# Side-chain changes in an antibody Fv modelled against a Comamonas hemerythrin domain-containing protein

Target, a hemerythrin domain-containing protein from Comamonas (possibly a single domain of it): MSAPSASALLQQQHEDIDFGVQGAMDGSSDQVELARSLELLRTHLYLEEAVLFPALEGSVGLSIMVMEREHGLMWPLMESLAQACREGAKLETMQDALDELFGLLQLHNPKEEQILYSVADDHAGLAEALAAAQVPEGWACKAVVRSRG

Starting Fv, heavy chain (HC) and light chain (LC): VH: EVQLQESGPSLVKPSQTLSLTCSVTGDSVSNDPWSWIRKFPGNKLEYMGYIDDDGDTYYHPSLKSRISITRDTSKNQYYLQLNSVTTEDTATYYCARGYALYWGQGTSVTVSS VL: DIVLTQSPATLSVTPGDSVSLSCRASQSVGFRLHWYQQKSHESPRLLIKYINIRESGIPSRFSGSGSGTDFTLSINSVETEDFGMYFCQQKQKNQLTFGGGTKLEIK

In silico complex, binder last:
């Protein structure tokens, strides 16, 4: 009925991404489904870095810095897997990268849920801003942009 | 929704070939890896191998010389053949979707003269 | 081969007790560590995947924890339906091995 809160929207994205990565790891889904989950991850990182983190900087700034660094660790894995999906590679050849991405997500996502999402709903208008945002073409997470110079 | 059912002989003589069938409903055998696993008396589980969506197989090294996993996509079935069985092959045999996600009900096979 | 050693081999409890089942790997196994339940006359059922993620439909009294070589399945307030065998399993590439199992039985 009503639109989800900022925390509910972002946590649901974590769950959907995790589910899609697991399906590729255990053989219950295919490259099309994985590509869809990786695109959701890309969108999710944008929503956090462009919308969520600026709204929370005054309260949890040190945690935001850690999350941005971890986004930088995920980014090359996400891009490599997305490219492999576009090339029609077999899921069996992607398993090492999937293991590494999944491990990063399992360490990363609970910290965001416990530290950042727990206070996100205190910010009026944030849920609407998250729902309305669109990922710019060619966007990359801050850690990757900084490393390119 | 996905169901797996093993079928085949319950008794096989030593030196013969054990042949088992896994019938699958609710999914296609051409879409996922499909596995065979066995449980020995004493509750020891052994992963035997799988057939993938391209028809490529992986076999446990201890079985590689004797095992064959094949499929028939028109019947939505896949198969285990284990050659030259001995009494040590007495076990309950399971088919499973994926690497071990969902298991069939199992079929008991005794190897005895 | 990676060896998974489960302990204890048998665990006798009264319904309502809380228990922990141990799985120890001979070398680090990463995140592909899973737990299965097999009740009498049933096939194995996946309970916990990737160390600590409950499979759909598994009651919240089941939980998993651990890392590296040491893993635990916990059952808070055991129910009569929980008695049976419990197996851990790991997968690294194509090496897929099971533990020897823990039998959970009524005291």

The site spans two helical stretches of the target, one bearing Gln22, Met25 and Asp26 and the other running from Leu91 to Leu107, along with loop residues Gly27 to Asp30 and Lys90. At the start, the HC faces Asp26, Gly27 and Lys90, while the LC lies across the helices. Residues labelled HC or LC belong to the binder and are numbered sequentially along each chain; all others belong to the target.

The structures and effects described here are unverified predictions from a structural model. Each design is compared with the parent sequence, meaning the best one up to that point.

## 1. LC Lys49 and Tyr50

Taken together, asparagine in place of LC Lys49 and histidine in place of LC Tyr50 appear to strongly disfavor binding. In the parent, the framework lysine hydrogen-bonds to Gln22, and the CDR-L2 tyrosine rests against Gln22, Met25 and Phe102. The variant cannot be placed reliably on the target. Both replacements are shorter and may fall short of these partners, but their effects cannot be separated.

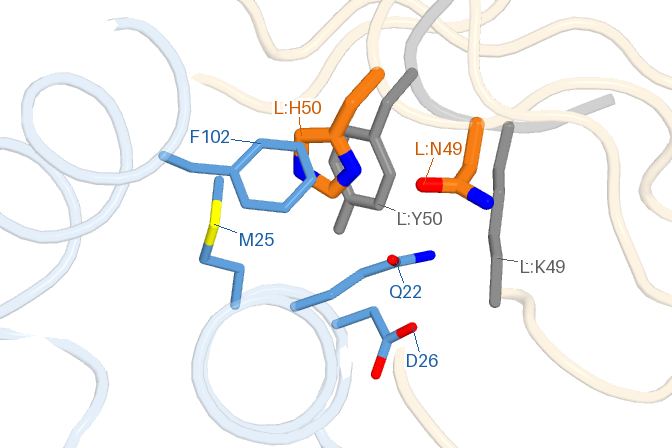
Asparagine at LC 49 and histidine at LC 50 near Gln22, Met25, Asp26 and Phe102, with old side chains gray, new ones orange and target residues blue. Here and below, any dashes link polar atoms that lie close in one sampled model; only those that persist from model to model count as bonds in the text.

## 2. LC Arg32

Against the parent sequence, tryptophan in place of LC Arg32 is predicted to make a far poorer binder. This CDR-L1 arginine forms a salt bridge with Asp99, lies against Met25, and hydrogen-bonds to Gln95 and the Met25 backbone. With tryptophan, no dependable complex emerges. A rigid, neutral ring probably cannot replace a flexible cation that links both helices.

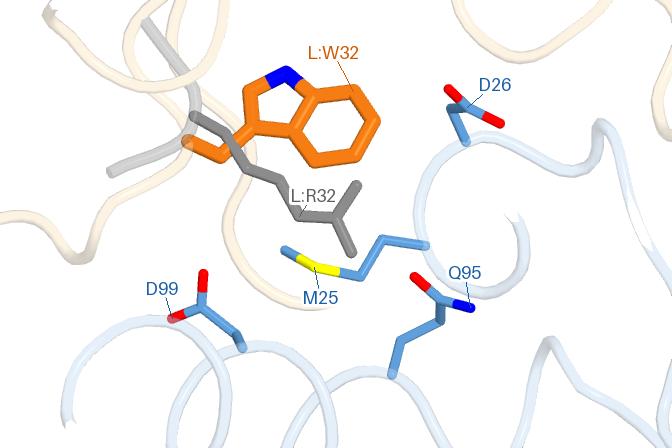
Tryptophan in place of LC Arg32, with Met25, Asp26, Gln95 and Asp99.

## 3. HC Asp32

If glycine were put in place of HC Asp32, binding would probably improve. The CDR-H1 aspartate sits against Gly27, whereas glycine only grazes it, so the contacts do not explain the gain. Removing a negative charge near an acidic part of the target may help, as may a freer backbone. This design becomes the parent.

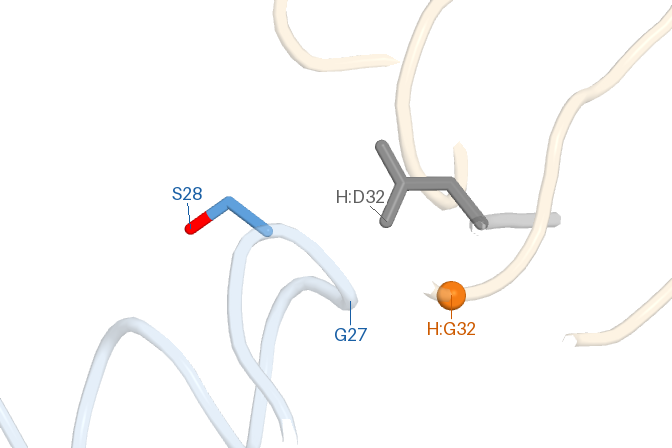
Glycine in place of HC Asp32, with Gly27 and Ser28.

## 4. HC Asn31 and LC Lys49

As a pair, leucine in place of HC Asn31 and leucine in place of LC Lys49 appear to weaken binding greatly. The CDR-H1 asparagine has only marginal contact with Gly27, while the lysine donates a hydrogen bond to Gln22 that a leucine side chain cannot make. The variant's position on the target is uncertain. Design 1 also loses this lysine, which suggests that it matters, although neither design isolates it.

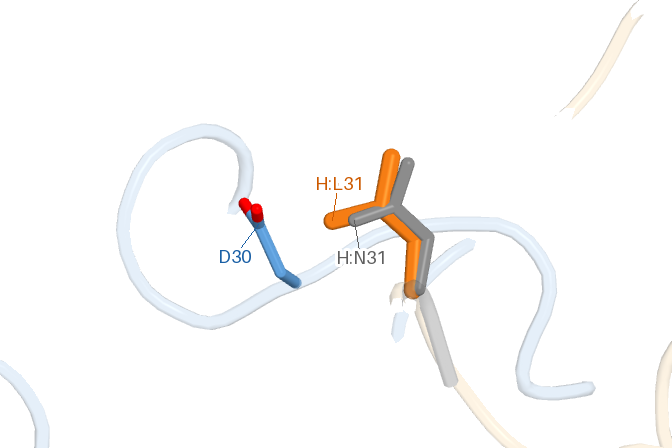
Leucine in place of HC Asn31 near Asp30, with the variant laid onto the parent's pose.

## 5. HC Tyr99 and LC Tyr50

Relative to the parent, glutamate in place of HC Tyr99 with threonine in place of LC Tyr50 is predicted to leave a much poorer binder. HC Tyr99, in CDR-H3, lies against Asp26 and shares a backbone hydrogen bond with it. The variant has no trustworthy bound arrangement. Glutamate could be repelled by Asp26, and threonine is probably too small to cover Met25 and Phe102; either could be responsible.

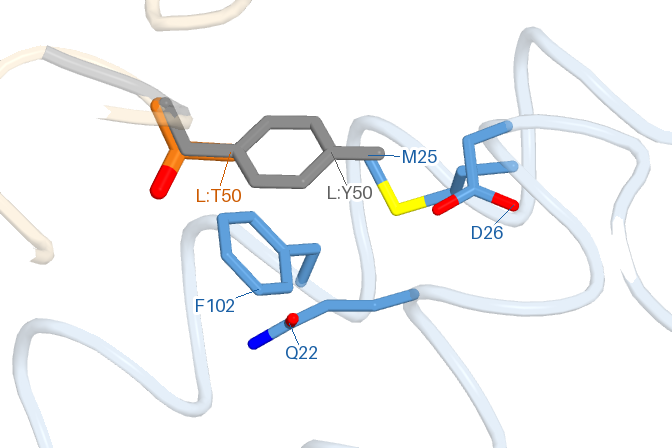
Threonine in place of LC Tyr50 near Gln22, Met25, Asp26 and Phe102, with the variant laid onto the parent's pose.

## 6. LC Tyr50

If leucine replaced LC Tyr50, binding would probably be severely compromised. The tyrosine's fit against Gln22, Met25 and Phe102 gives way to an ill-defined complex. Leucine is hydrophobic but lacks the flat ring and hydroxyl, so hydrophobicity alone seems insufficient here.

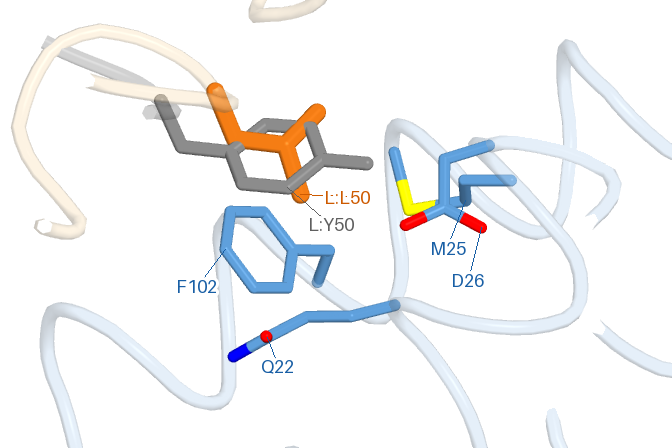
Leucine in place of LC Tyr50, with Gln22, Met25, Asp26 and Phe102.

## 7. LC Tyr50

Taken on its own, arginine in place of LC Tyr50 appears to strongly disfavor binding. Again, no reliable placement is found. Arginine has length and could in principle pair with nearby Asp26, but a charged group is probably ill suited to the nonpolar surface of Met25 and Phe102 that tyrosine covers.

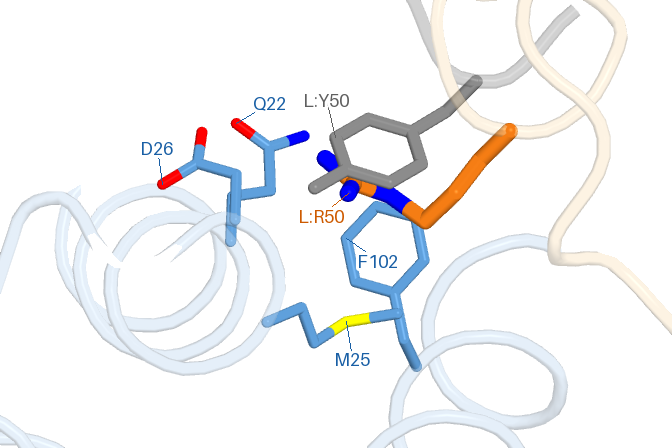
Arginine in place of LC Tyr50, with Gln22, Met25, Asp26 and Phe102.

## 8. LC Tyr50

Against the parent, aspartate in place of LC Tyr50 is predicted to give a far poorer binder. The bound arrangement is uncertain here too. Aspartate removes the ring and brings negative charge toward Asp26. Since nonpolar, positive and negative replacements all fare badly, the likely requirement is tyrosine's broad aromatic shape, perhaps with its hydroxyl.

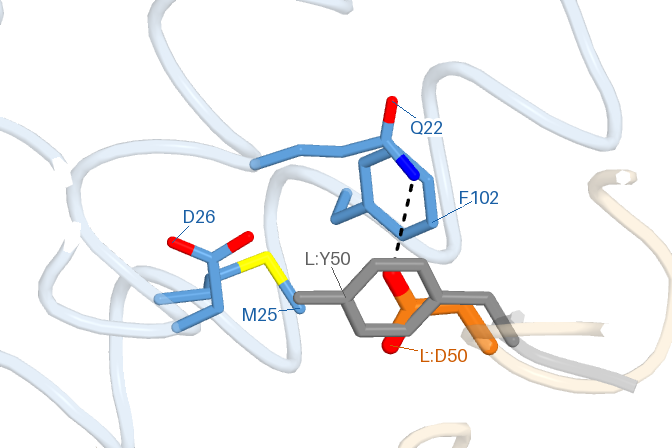
Aspartate in place of LC Tyr50, with Gln22, Met25, Asp26 and Phe102.

## 9. HC Pro33 and LC Phe31

If tyrosines were put in place of both HC Pro33 and LC Phe31, binding would probably improve. In CDR-H1, the proline touches only Gly27. The tyrosine keeps that contact, extends to Leu91 and hydrogen-bonds to the Glu92 backbone. Unlike proline, it has a backbone NH, and a backbone hydrogen bond with Gly27 appears. In CDR-L1, Tyr31 stays on Phe102 and Gly103 but loses phenylalanine's contact with Gln106.

Elsewhere, HC Tyr99 gains contact with Met25 and Gly27 and a hydrogen bond to Glu92. HC Asp52 no longer sits close to the like-charged Glu92, and HC Asp54 stops packing against Lys90. The new contacts point toward HC Tyr33, but neither change is tested alone. Both are carried forward.

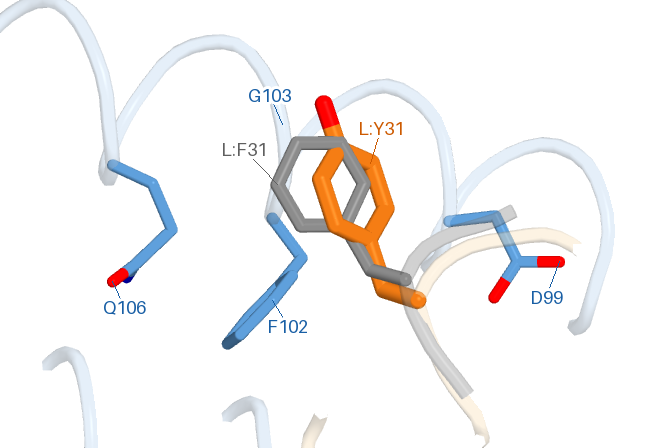
Tyrosine in place of LC Phe31, with Asp99, Phe102, Gly103 and Gln106.

## 10. HC Tyr99

By itself, leucine in place of HC Tyr99 appears to disfavor binding. Leucine retains the packing and backbone hydrogen bond with Asp26 but loses Met25, Gly27 and the hydrogen bond to Glu92. The LC Lys93 salt bridge with Asp96 also disappears, while HC Arg97 gains a hydrogen bond to the Gly27 backbone. Tyrosine's reach and hydroxyl probably account for the difference, so the parent stays.

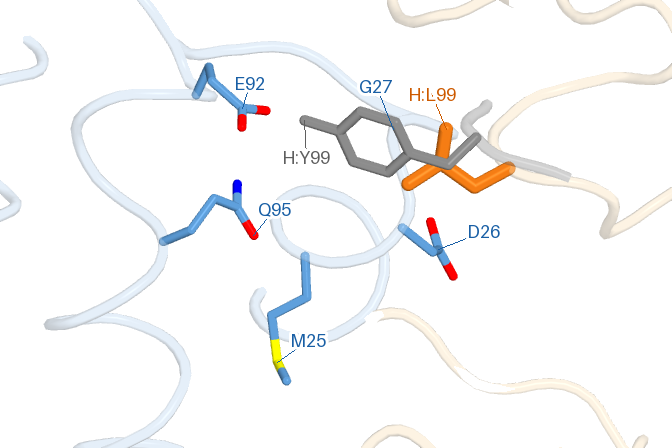
Leucine in place of HC Tyr99, with Met25, Asp26, Gly27, Glu92 and Gln95.

## 11. HC Asp52 and LC Asn94

Compared with the parent, proline in place of HC Asp52 with histidine in place of LC Asn94 is predicted to make a far poorer binder. Proline gives up the CDR-H2 salt bridge with Lys90 and may distort the loop. The CDR-L3 histidine packs against Glu92, which asparagine only brushes.

Other contacts go too: HC Leu101 with Asp26, LC Tyr50 with the Gln22 backbone, and the LC Lys91 salt bridge with Glu92. A new hydrogen bond from HC Arg97 to the Gly27 backbone does not appear to compensate.

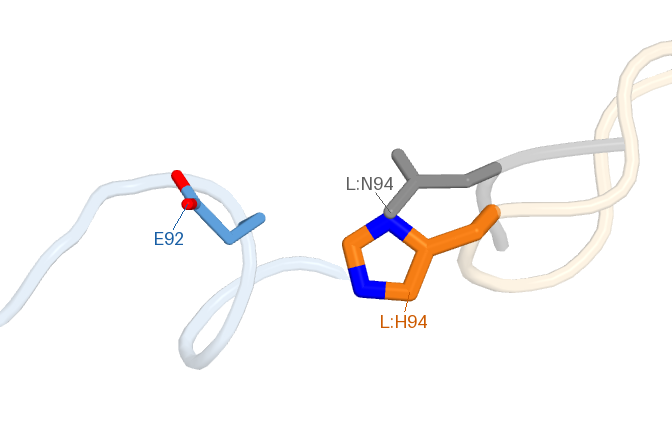
Histidine in place of LC Asn94, with Glu92.

## 12. HC Tyr50 and LC Asn94

If asparagine replaced HC Tyr50 and histidine replaced LC Asn94, binding would probably be about the same. The CDR-H2 tyrosine makes only slight contact with Glu92, and asparagine makes no stable contact. Histidine both packs against and hydrogen-bonds to Glu92, while LC Ile53 loses touch with Phe102. The parent is retained. Because histidine is tolerated here, proline is the likelier cause of the decline in design 11.

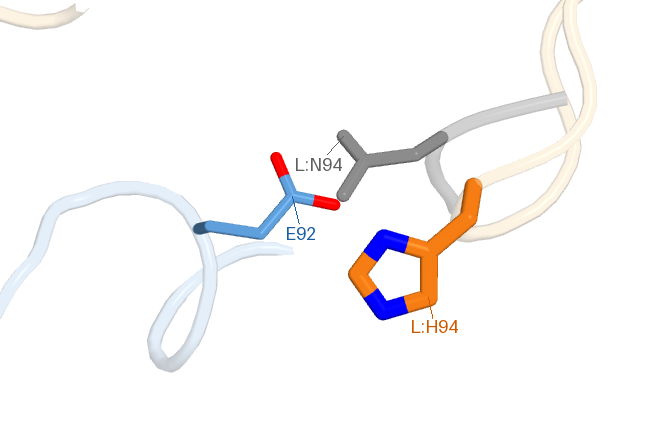
Histidine in place of LC Asn94, drawn beside Glu92.

## 13. HC Leu101 and LC Lys91

Taken together, methionine in place of HC Leu101 and asparagine in place of LC Lys91 appear to favor binding. The CDR-H3 methionine lies against Asp26, as leucine does. In CDR-L3, asparagine gives up the lysine's salt bridge with Glu92 and only skims Asp26.

HC Tyr102 gains contact with Ser28, and LC Tyr50 gains a hydrogen bond to Asp26, while HC Tyr99 loses its Gly27 contact and Glu92 hydrogen bond. Better seating around Asp26 and Ser28 may outweigh these losses, though neither change can be credited alone. Both enter the parent sequence.

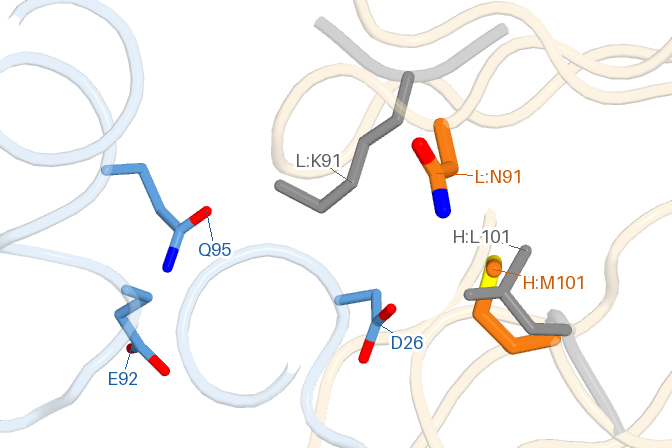
Methionine at HC 101 and asparagine at LC 91, with Asp26, Glu92 and Gln95.

## 14. LC Arg32

Against the parent, histidine in place of LC Arg32 is predicted to leave a poorer binder. Histidine touches Met25 and Asp99 and hydrogen-bonds to the latter, but the salt bridge and the hydrogen bonds to Gln95 and the Met25 backbone are lost. As with tryptophan, a largely neutral ring seems unable to match arginine's charge and spread of donors.

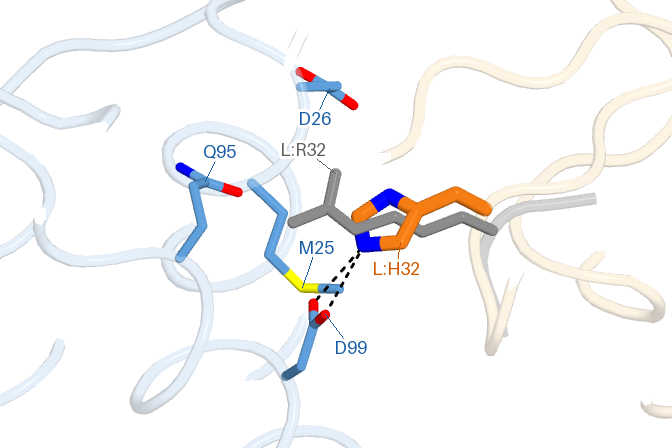
Histidine in place of LC Arg32, with Met25, Asp26, Gln95 and Asp99.

## 15. HC Asp53 and LC Asn94

If asparagine replaced HC Asp53 and phenylalanine replaced LC Asn94, binding would probably be greatly compromised. Neither original residue holds a stable contact with the target. The new CDR-H2 asparagine touches Asp30 and hydrogen-bonds to Gln31, and phenylalanine lies against Glu92. The HC Gly32 backbone also bonds to Asp30, and HC Tyr99 regains Gly27. These added contacts do not explain the decline, and the parent is kept.

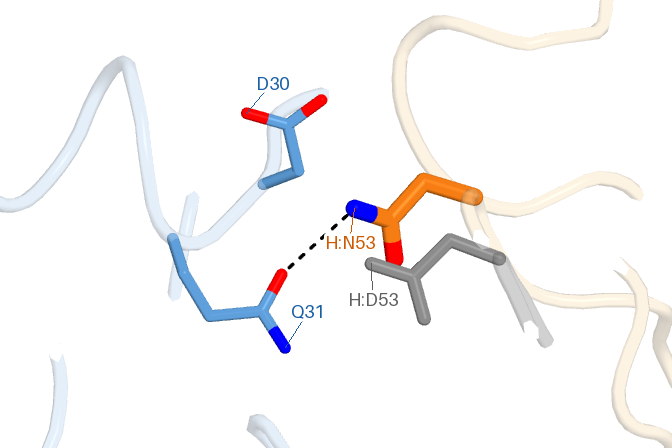
Asparagine in place of HC Asp53, with Asp30 and Gln31.

## The best design

Design 13 is the best overall, with a confidently modelled interface and much better predicted binding than the start. It carries HC Gly32, Tyr33 and Met101, and LC Tyr31 and Asn91.

Final sequence: VH: EVQLQESGPSLVKPSQTLSLTCSVTGDSVSNGYWSWIRKFPGNKLEYMGYIDDDGDTYYHPSLKSRISITRDTSKNQYYLQLNSVTTEDTATYYCARGYAMYWGQGTSVTVSS VL: DIVLTQSPATLSVTPGDSVSLSCRASQSVGYRLHWYQQKSHESPRLLIKYINIRESGIPSRFSGSGSGTDFTLSINSVETEDFGMYFCQQNQKNQLTFGGGTKLEIK

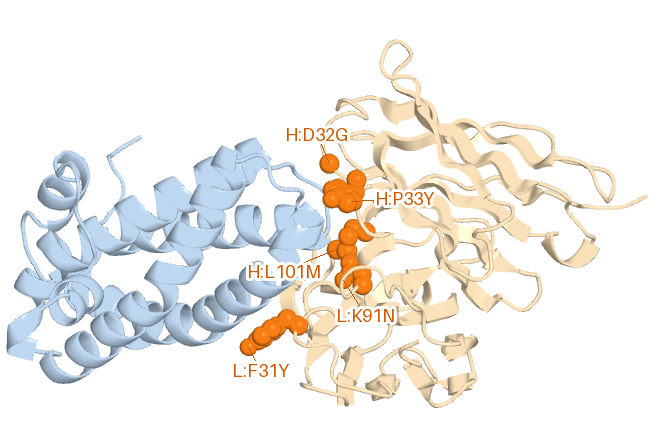
The final complex, with the target pale blue, the binder pale orange and side chains that differ from the start as orange spheres.

## What the predictions favor for this target

On the helices, the predictions favor tyrosine at LC 50, covering Gln22, Met25 and Phe102 and bonding to Asp26. They also favor arginine at LC 32, linking Met25 to Gln95 and Asp99. An aromatic ring at LC 31 covers Phe102 and Gly103, and lysine at LC 49 appears worth keeping for Gln22.

Around the target's loop, they favor glycine over aspartate at HC 32 and tyrosine at HC 99, against Met25 and Asp26. Tyrosine at HC 33, methionine at HC 101 and asparagine at LC 91 are supported only as members of paired changes. Aspartates at HC 52, 54 and 56 complement Lys90.

The changes to avoid are replacing LC Tyr50, putting a ring in place of LC Arg32, shortening HC Tyr99 and, less certainly, introducing proline at HC 52. Extra contacts at the rim, near Asp30 and Glu92, do not by themselves imply better predicted binding.